Side-chain replacements in a minibinder against a Metanogen output domain-containing protein

The target was a Metanogen output domain-containing protein from Thermodesulfobacteriota.

Target sequence: MIDTIELRQTMEDHDKAFVEVSFLLDMFVDTIETFVGKSTPSLAVAAGRKMAKNMPIYLDEANASLALSEMVRVFSEGFDITGSFAGKEATITIDHCPINSVCKERNLALDGPTCQMFHYYIAGIMAELTGSPARPTTVEAGDRCVFKLAFSGLKA

Starting binder: NKNLLKIIEKEAKELEKKRKKLKDKIDDDPDDPEVKADLADLLIAVIEFLFAVLAYFVAAPEKGSPDAKIFKKLPDLLSKIIKFFDKFKKRKRR

Predicted structure:
């Protein structure tokens, strides 16, 4: 009885927090687009680079595959995220994508400004870890999100 | 999930510091040429913070319990930033 009541209250707190986080993300994405427009991807990349400096990622060897694995490891604490690297390209898959859940909660378009900002943010993380710029391209948006990062500065 | 929580707590402190710096600069001289740069710096920090919070949040009860106290404090921590941006949006008429 008591354990069941406590679990139900915890889930209600989680649901309320998700509504608030979704509102904040929607509002701030709209604000950023309003103030900086075409520069929004640049700010998201900068945010990703800053995040990478705060992540507990310590590479013995600087290479893109190791960087991808470490980034995925940290985000796996919250996301159902996997990644693979082939050639000069990373493919990132997020199952039960929380950005899609935010978009559903806020009635936002899939692969819209919120999704794009997140992809550029991840590209910024990878650019900092690898030393190479990365360009994101969406492959799939929905409950399962798939996007690719094309690295332009990796040593061949 | 201790790594993301530590990052979130550090970034919340940085956000408040950057908000106050920008507010003080605008109050002193709204035409200061560094206002635009300080605004960009604050927006970068907001993006970083919100995506870190989202990543931590989806570690929901099924994957690990989020600290309920931080989820109850999110509106308070961000309310000053929301009020600042609302005020700034209303005055942007260029």
């Amino acid at each position: 009885m008591i354990d069941t009541i406590e679990l139900r209250q915890t889930m209600e707190d989680h649901d309320k927090a998700f509504v608030e986080v979704s509102f904040l993300l929607d509002m701030f994405v709209d604000t950023i687009e309003t103030f900086v427009g075409k520069s929004t991807p640049s700010l998201a990349v900068a945010a990703g680079r800053k995040m990478a400096k705060n992540m507990p990622i310590y590479l013995d060897e600087a290479n893109a595959s190791l960087a991808l694995s470490e980034m995925v490891r940290v985000f796996s604490e919250g996301f159902d995220i996997t990644g693979s690297f082939a050639g000069k390209e990373a493919t990132i898959t997020i199952d039960h994508c929380p950005i899609n859940s935010v978009c559903k909660e806020r009635n936002l378009a899939l692969d819209g400004p919120t999704c794009q900002m997140f992809h550029y943010y991840i590209a910024g993380i990878m650019a900092e870890l690898t030393g190479s710029p990365a360009r994101p391209t969406t492959v799939e948006a929905g409950d399962r999100c798939v996007f690719k990062l094309a690295f332009s500065g990796l040593k061949a | 999930n201790k790594n993301l929580l530590k990052i979130i707590e550090k970034e919340a402190k940085e956000l408040e510091k950057k908000r106050k710096k920008l507010k003080d600069k605008i109050d002193d001289d709204p035409d200061d040429p560094e206002v635009k740069a300080d605004l960009a710096d604050l927006l970068i920090a907001v993006i970083e913070f919100l995506f870190a919070v989202l990543a931590y949040f989806v570690a929901a009860p099924e994957k690990g319990s989020p600290d309920a106290k931080i989820f109850k404090k999110l509106p308070d921590l961000l309310s000053k930033i929301i009020k600042f941006f609302d005020k700034f949006k209303k005055r942007k008429r260029r």

All structures and effects on binding described here were computed, and none was measured.

1. Leu4Met with Phe85Trp in the binder was predicted to make no real difference. In helix 1, Met4 rested on the target's Met51, which leucine had only grazed. In helix 3, Trp85 kept phenylalanine's contacts with target Phe28 and Thr31, reached Phe35 and hydrogen-bonded to Thr31. The extra contact brought no evident benefit, so the starting binder remained the working design.

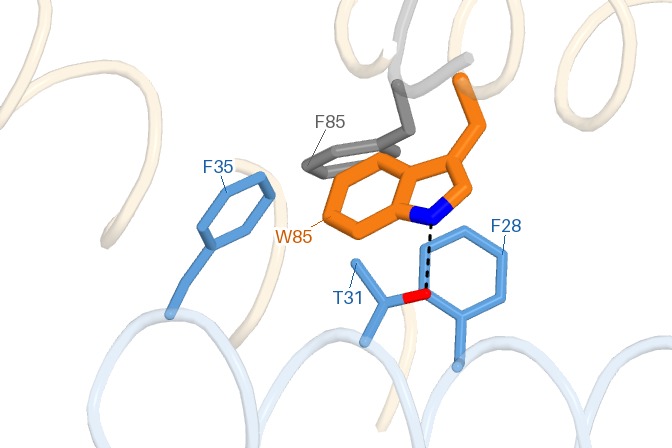
Phe85Trp beside target Phe28, Thr31 and Phe35, with the old side chain gray, the new one orange and the target's residues blue. These views use one predicted model apiece and draw its polar contacts as dashes; the text follows the consensus of the predictions, so the two can differ.

2. On this prediction, Ile44Phe, Ala55Phe and Phe85Leu together weakened binding. In helix 2, Phe44 traded the target's Leu43 for Lys50, while Phe55 left target Phe79 and reached Met51, Met55 and Val74. Leu85 kept the old contacts. The binder shifted, and its Glu14 lost a salt bridge to target Lys50. The added bulk on helix 2 may have unseated it, though no replacement was isolated. All were dropped.

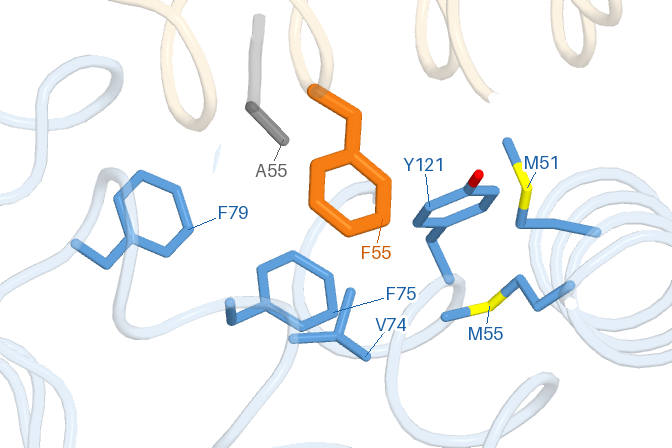
Ala55Phe among target Met51, Met55, Val74, Phe75, Phe79 and Tyr121.

3. Pro61His, Lys63His and Phe85Val, compared with the working design, produced equivalent predicted binding. His61 lay against the target's His14 as proline had, and position 63 had no lasting target contact in either form. The shorter Val85 held target Thr31 but lost Phe28, suggesting that a ring was dispensable there. The candidate was set aside.

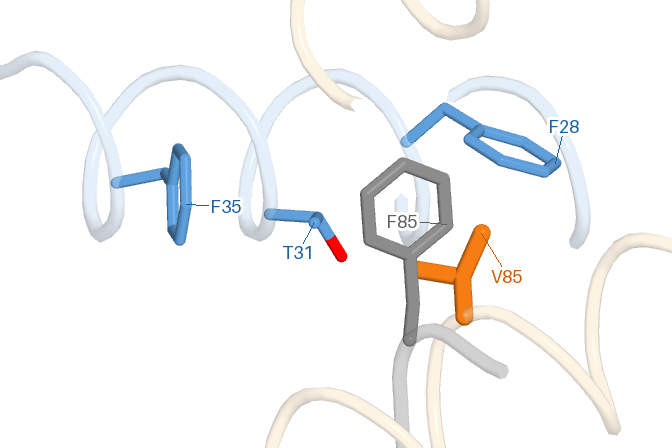
Phe85Val with target Phe28, Thr31 and Phe35.

4. Against the target, Leu78Phe made for an essentially unchanged binder in the model. Both side chains sat against the target's Leu24 from helix 3, so the ring apparently supplied the same hydrophobic cover as leucine. Binder Ala59 also picked up target Gly78, but the replacement was not kept.

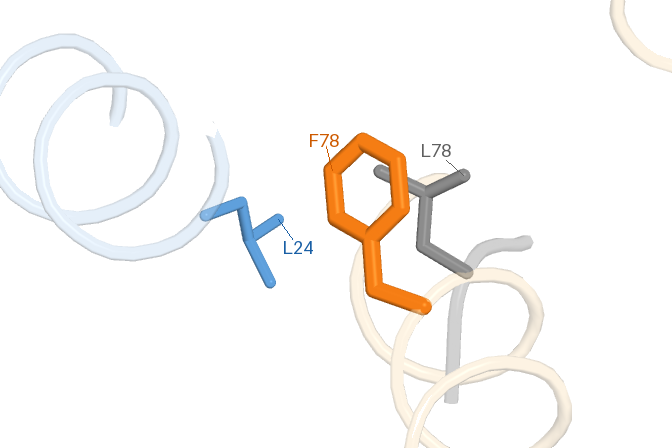
Leu78Phe next to target Leu24.

5. For Ile7Leu with Ile44Asn, the computed call was much worse. Binder Ile7 had rested on the target's Met51, and Ile44 on its Leu43, Ala46 and Ala47. The candidate could not be placed reliably, so its new contacts were unknown. Putting a polar amide on a nonpolar patch seemed a likelier cause than exchanging isoleucine for leucine, but the pair was not separated. Both were discarded.

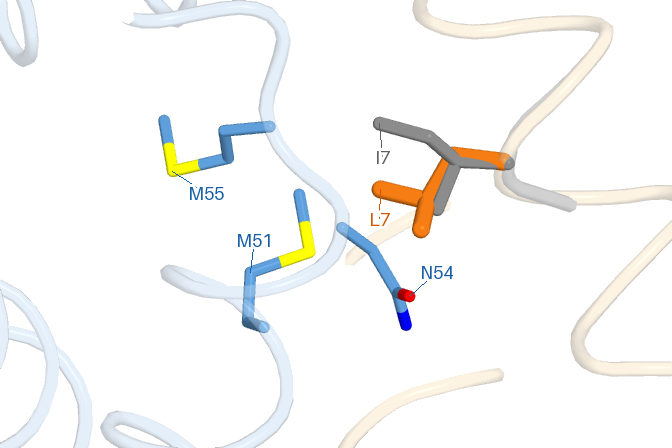
Ile7Leu laid onto the earlier design's pose, near target Met51, Asn54 and Met55.

6. On this prediction, Phe57Tyr strengthened binding. Phe57, in helix 2, had packed against the target's His14, Ala17 and Phe18, whereas Tyr57 showed a hydrogen bond from its own backbone to His14. Elsewhere, binder Asn3 added a backbone hydrogen bond to target Glu77, and Leu4 met target Val74. These contacts did not explain what the added hydroxyl contributed. Tyr57 entered the working design.

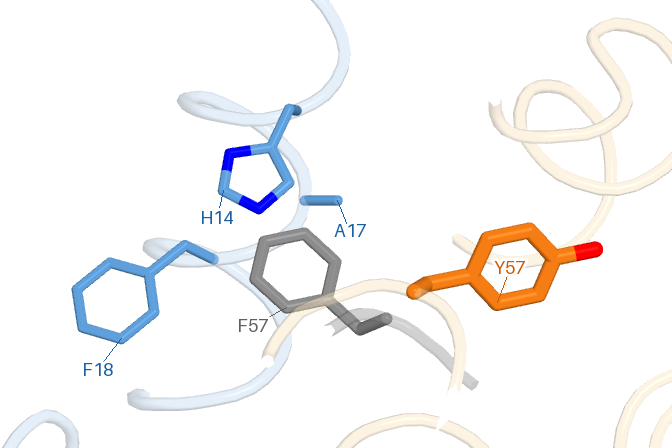
Phe57Tyr beside target His14, Ala17 and Phe18.

7. Lys2Thr, set against the working design, gave about the same modelled binding. Near the binder's N-terminus, both lysine and threonine only brushed the target's Glu77, so removing the positive charge probably sacrificed little. A new hydrogen bond from binder Glu11 to target Asn54 brought no clear gain, and Lys2 stayed.

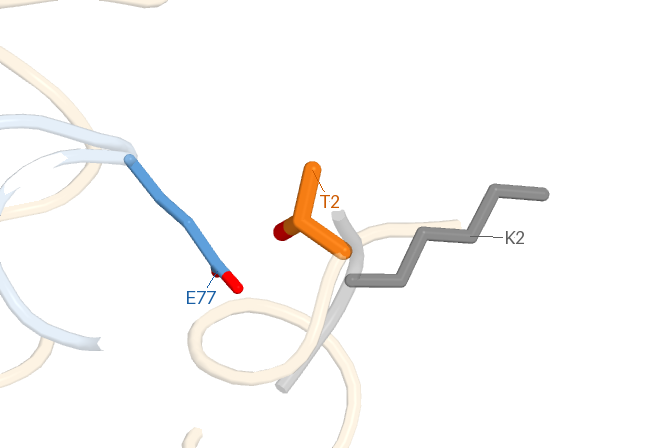
Lys2Thr near target Glu77.

8. Against the target, Glu16Asp with Arg19His left the binder's predicted strength unchanged. Neither helix 1 position made steady contact with the target before or after, which would explain why shortening an acid and removing a positive charge mattered so little. The pair was not adopted.

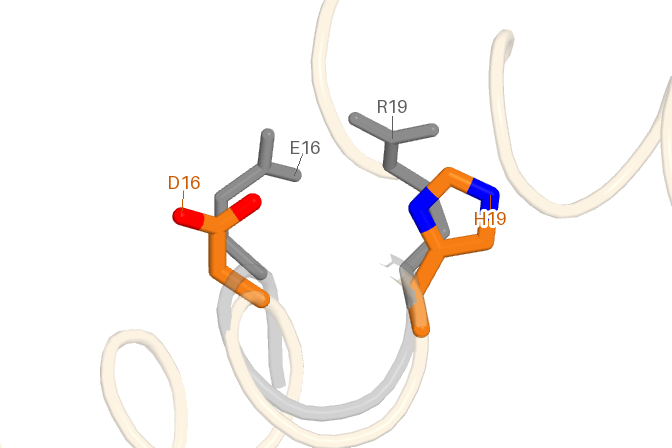
Glu16Asp and Arg19His, with no target residue close enough to be drawn.

9. Ile44Tyr drew a computed call of much worse. Isoleucine had packed against the target's Ala46 and Ala47, and with tyrosine no dependable binding arrangement emerged. This time position 44 had changed alone. Together with the phenylalanine and asparagine candidates, the result suggested a close-fitting nonpolar site that suited neither a large ring nor a polar group. Ile44 stayed.

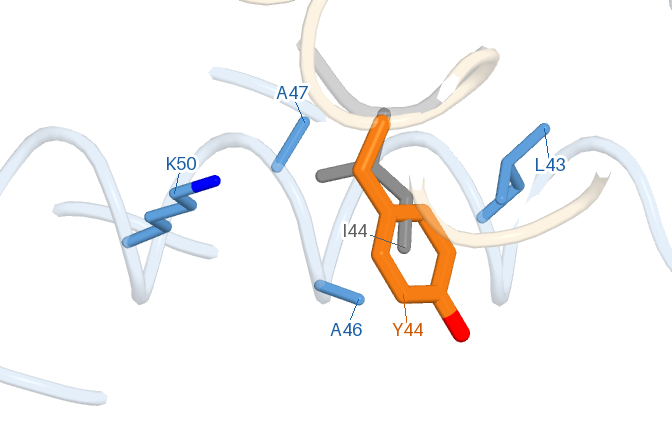
Ile44Tyr with target Leu43, Ala46, Ala47 and Lys50.

10. On this prediction, Val46Met with Lys69Arg made binding stronger. From helix 2, valine had reached only the target's Phe28, while the longer, flexible methionine also covered Thr31 and Ile32. Position 69 stayed clear of the target. The binder shifted, bringing its Leu15 onto target Phe28 and its Phe49 onto target Leu24, while its Asn3 let go of the target. Wider hydrophobic packing around Met46 was a plausible explanation, though it was not tested alone. Both replacements were carried forward.

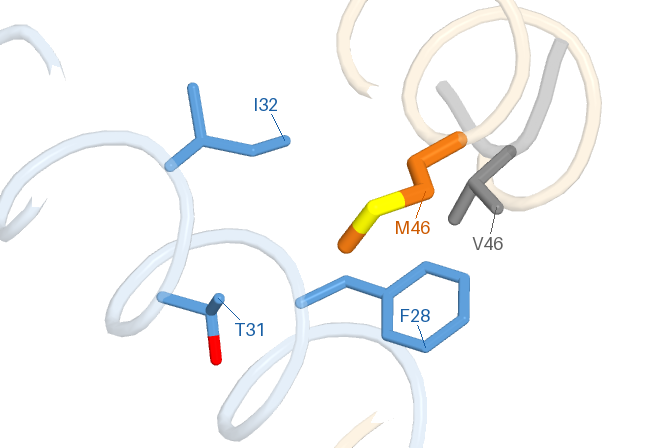
Val46Met against target Phe28, Thr31 and Ile32.

11. Pro61Thr and Leu78Tyr, compared with the working design, produced equivalent predicted binding. Thr61 largely withdrew from the target's His14. Tyr78 kept leucine's packing on target Phe23, Leu24 and Phe28 and added a hydrogen bond to Glu20. Either the effects offset each other or both were small, and neither replacement was retained.

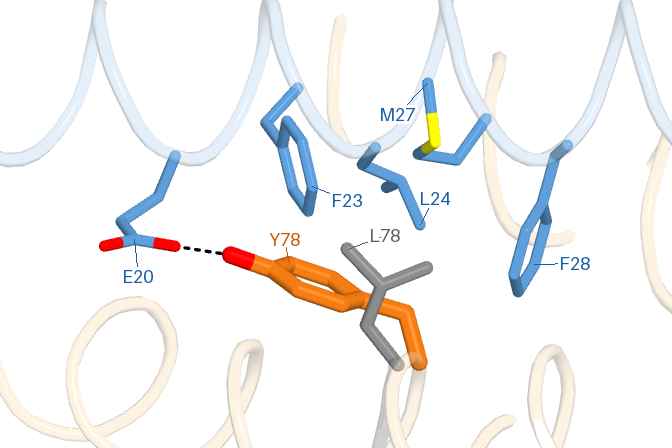
Leu78Tyr among target Glu20, Phe23, Leu24, Met27 and Phe28.

12. Against the target, Glu16Asp, Ile26Tyr and Val53Ala made for a far worse binder in the model. Positions 16 and 26 remained off the interface. In helix 2, Val53 had packed on the target's Leu24, which alanine no longer reached. Binder Leu15 also lost target Phe28, and Met46 lost target Thr31 and Ile32. Since Glu16Asp had been tolerated earlier, and Val53Ala alone removed a direct contact, the latter was the leading suspect. The candidate was rejected.

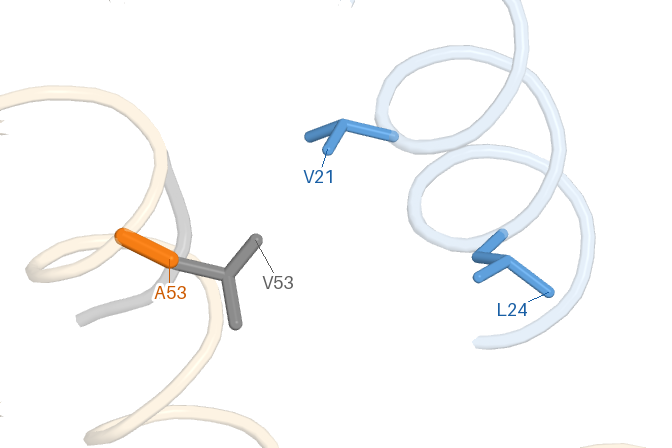
Val53Ala near target Val21 and Leu24.

13. For Ile26Tyr with Glu48Met, the predicted call was no difference. Tyr26 again stayed away from the target. In helix 2, Met48 gave up glutamate's salt bridge to target Lys50, kept the packing on Ala47 and Lys50, and added Met51. Nonpolar contact may have made up for the lost charge pair. Neither replacement was taken forward from this candidate, but the tolerance of Tyr26 strengthened the earlier suspicion of Val53Ala.

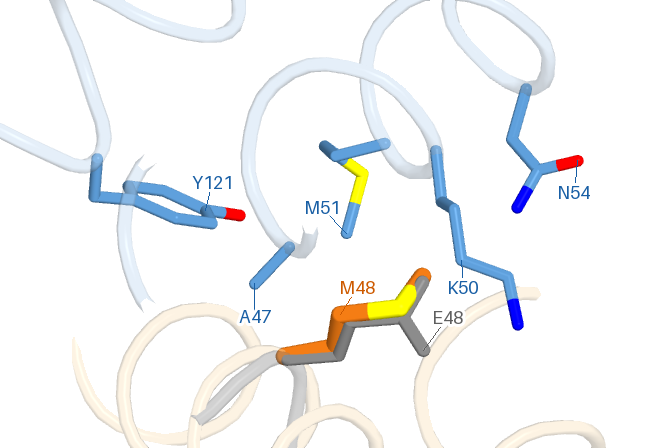
Glu48Met with target Ala47, Lys50, Met51, Asn54 and Tyr121.

14. On this prediction, Phe85Met left binding about where it was. Methionine lay on the target's Thr31 and Phe35, just as the ring had. Alongside the tryptophan and valine candidates, this suggested that the site accepted hydrophobic side chains of quite different shapes. Phe85 remained.

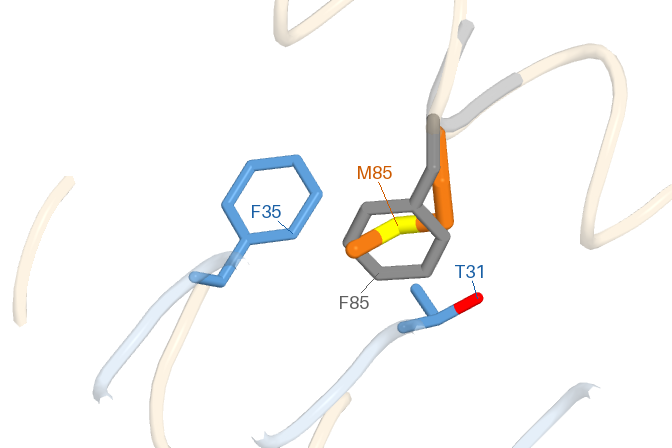
Phe85Met beside target Thr31 and Phe35.

15. Lys10Gly, Tyr57Asp and Glu62Met, compared with the working design, produced looser predicted binding. Gly10 lost a faint touch on the target's Asn54, and position 62 had no steady contact either way. Tyr57 had by now been hydrogen-bonding to target His14 and packing on His14, Ala17, Phe18 and Val21, whereas Asp57 had only a backbone hydrogen bond to His14. The binder shifted, and Met46 lost part of its packing. Losing the ring probably hurt, although glycine could also have destabilized helix 1. All were dropped.

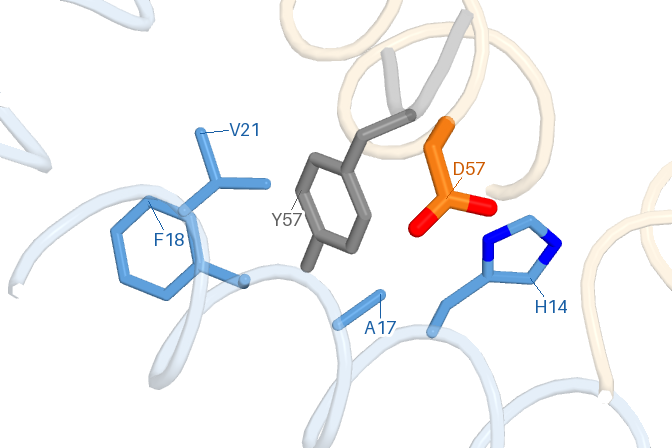
Tyr57Asp with target His14, Ala17, Phe18 and Val21.

16. Against the target, Leu54Glu made for a worse binder by prediction. Leucine had sat on the target's Leu25 and Ile99 from helix 2, while glutamate lay against Phe79 and Ile99. A carboxylate among such nonpolar residues would be expected to shed water without finding a charged partner. Binder Val53 also lost target Leu24, and renewed hydrogen bonds from binder Asn3 to target Glu77 did not compensate. Leu54 stayed.

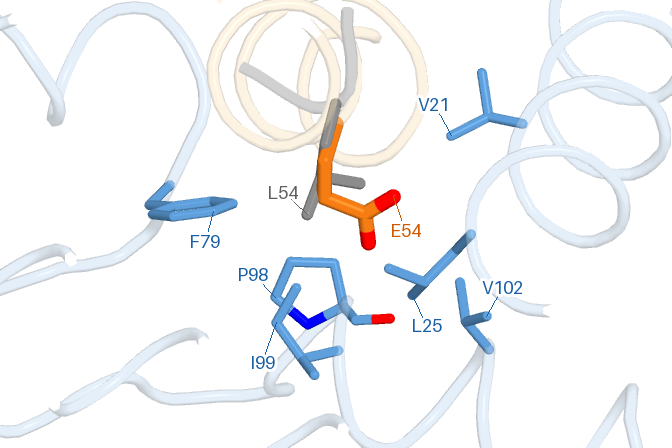
Leu54Glu among target Val21, Leu25, Phe79, Pro98, Ile99 and Val102.

17. For Ala12Glu, Arg19His and Lys63Gln, the computed call was better. Positions 12 and 19 stayed off the interface, and Gln63 merely grazed the target's Glu77, so their own contacts explained little. Elsewhere, binder Lys10 hydrogen-bonded to target Asn54, binder Leu43 reached target Val36, and binder Lys18 no longer sat close to the like-charged target Lys50. The benefit may have been indirect and could not be assigned to any one replacement. All three joined the working design.

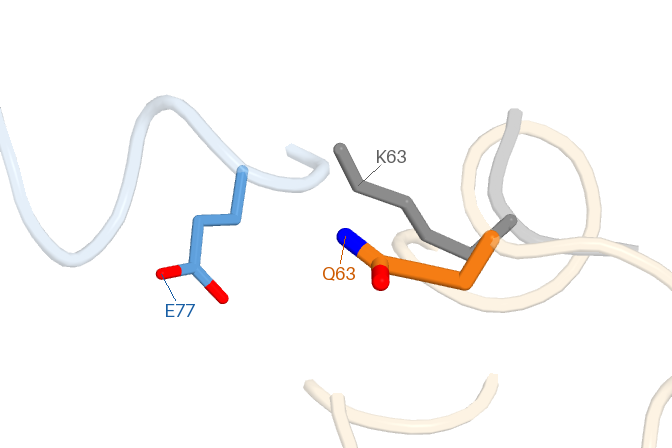
Lys63Gln near target Glu77.

18. On this prediction, Glu48Met with Glu62Lys strengthened binding. Met48 again exchanged the salt bridge to target Lys50 for packing on Met51. Glu62 had only skimmed the target's Ser76, Glu77 and Gly78, whereas Lys62 packed on Gly78, hydrogen-bonded to its backbone and formed a salt bridge with Asp80. Binder Pro66 also settled onto target Thr10 and Met11. Because Glu48Met had been neutral in another combination, a positive charge facing this acidic patch seemed the likelier source of the gain, though it was not isolated. Both were kept.

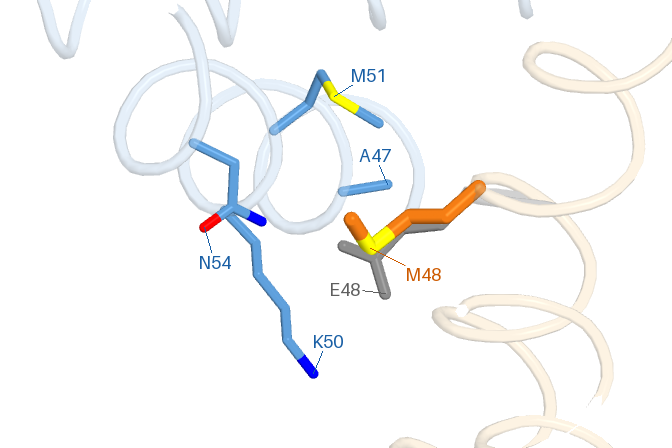
Glu48Met beside target Ala47, Lys50, Met51 and Asn54.

That last candidate was the best overall, with a confidently modelled interface and far better predicted binding than the start. It carried Ala12Glu, Arg19His, Val46Met, Glu48Met, Phe57Tyr, Glu62Lys, Lys63Gln and Lys69Arg.

Final binder: NKNLLKIIEKEEKELEKKHKKLKDKIDDDPDDPEVKADLADLLIAMIMFLFAVLAYYVAAPKQGSPDARIFKKLPDLLSKIIKFFDKFKKRKRR

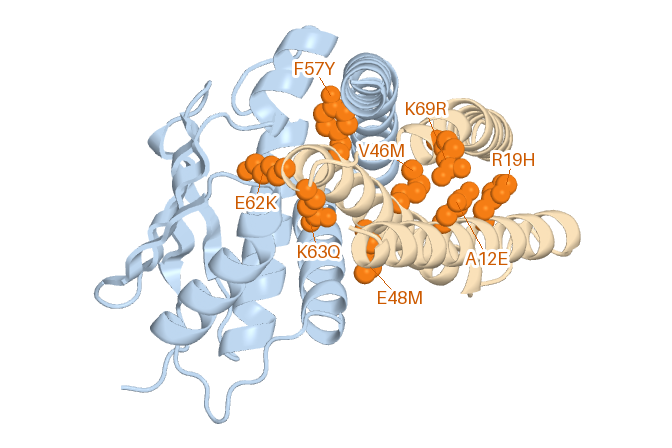
The whole final complex, with the target pale blue, the binder pale orange and the side chains that differ from the start shown as orange spheres.

For this target, the predictions favored a largely hydrophobic face centered on binder helix 2. That meant Ile44 against the target's Ala46 and Ala47, Val53 against its Val21 and Leu24, and Leu54 against its Leu25 and Ile99. The preferred designs also had a long nonpolar side chain at 46, spanning target Phe28, Thr31 and Ile32, and tyrosine at 57, covering target His14, Ala17, Phe18 and Val21. Binder Leu43, Ile47, Leu50, Phe51 and Val58 filled out this face but were never varied.

At the edges, the predictions favored lysine at binder position 62, facing target Asp80, in combination with methionine at 48. In helix 3, positions 78 and 85 accepted several hydrophobic or aromatic side chains, and extra hydrogen bonds there brought no clear gain. The predictions argued against a ring or polar group at 44 and an acid at 54. With less certainty, since these came in combinations, they also disfavored shrinking Val53, enlarging Ala55 and replacing the ring at 57 with a small acid.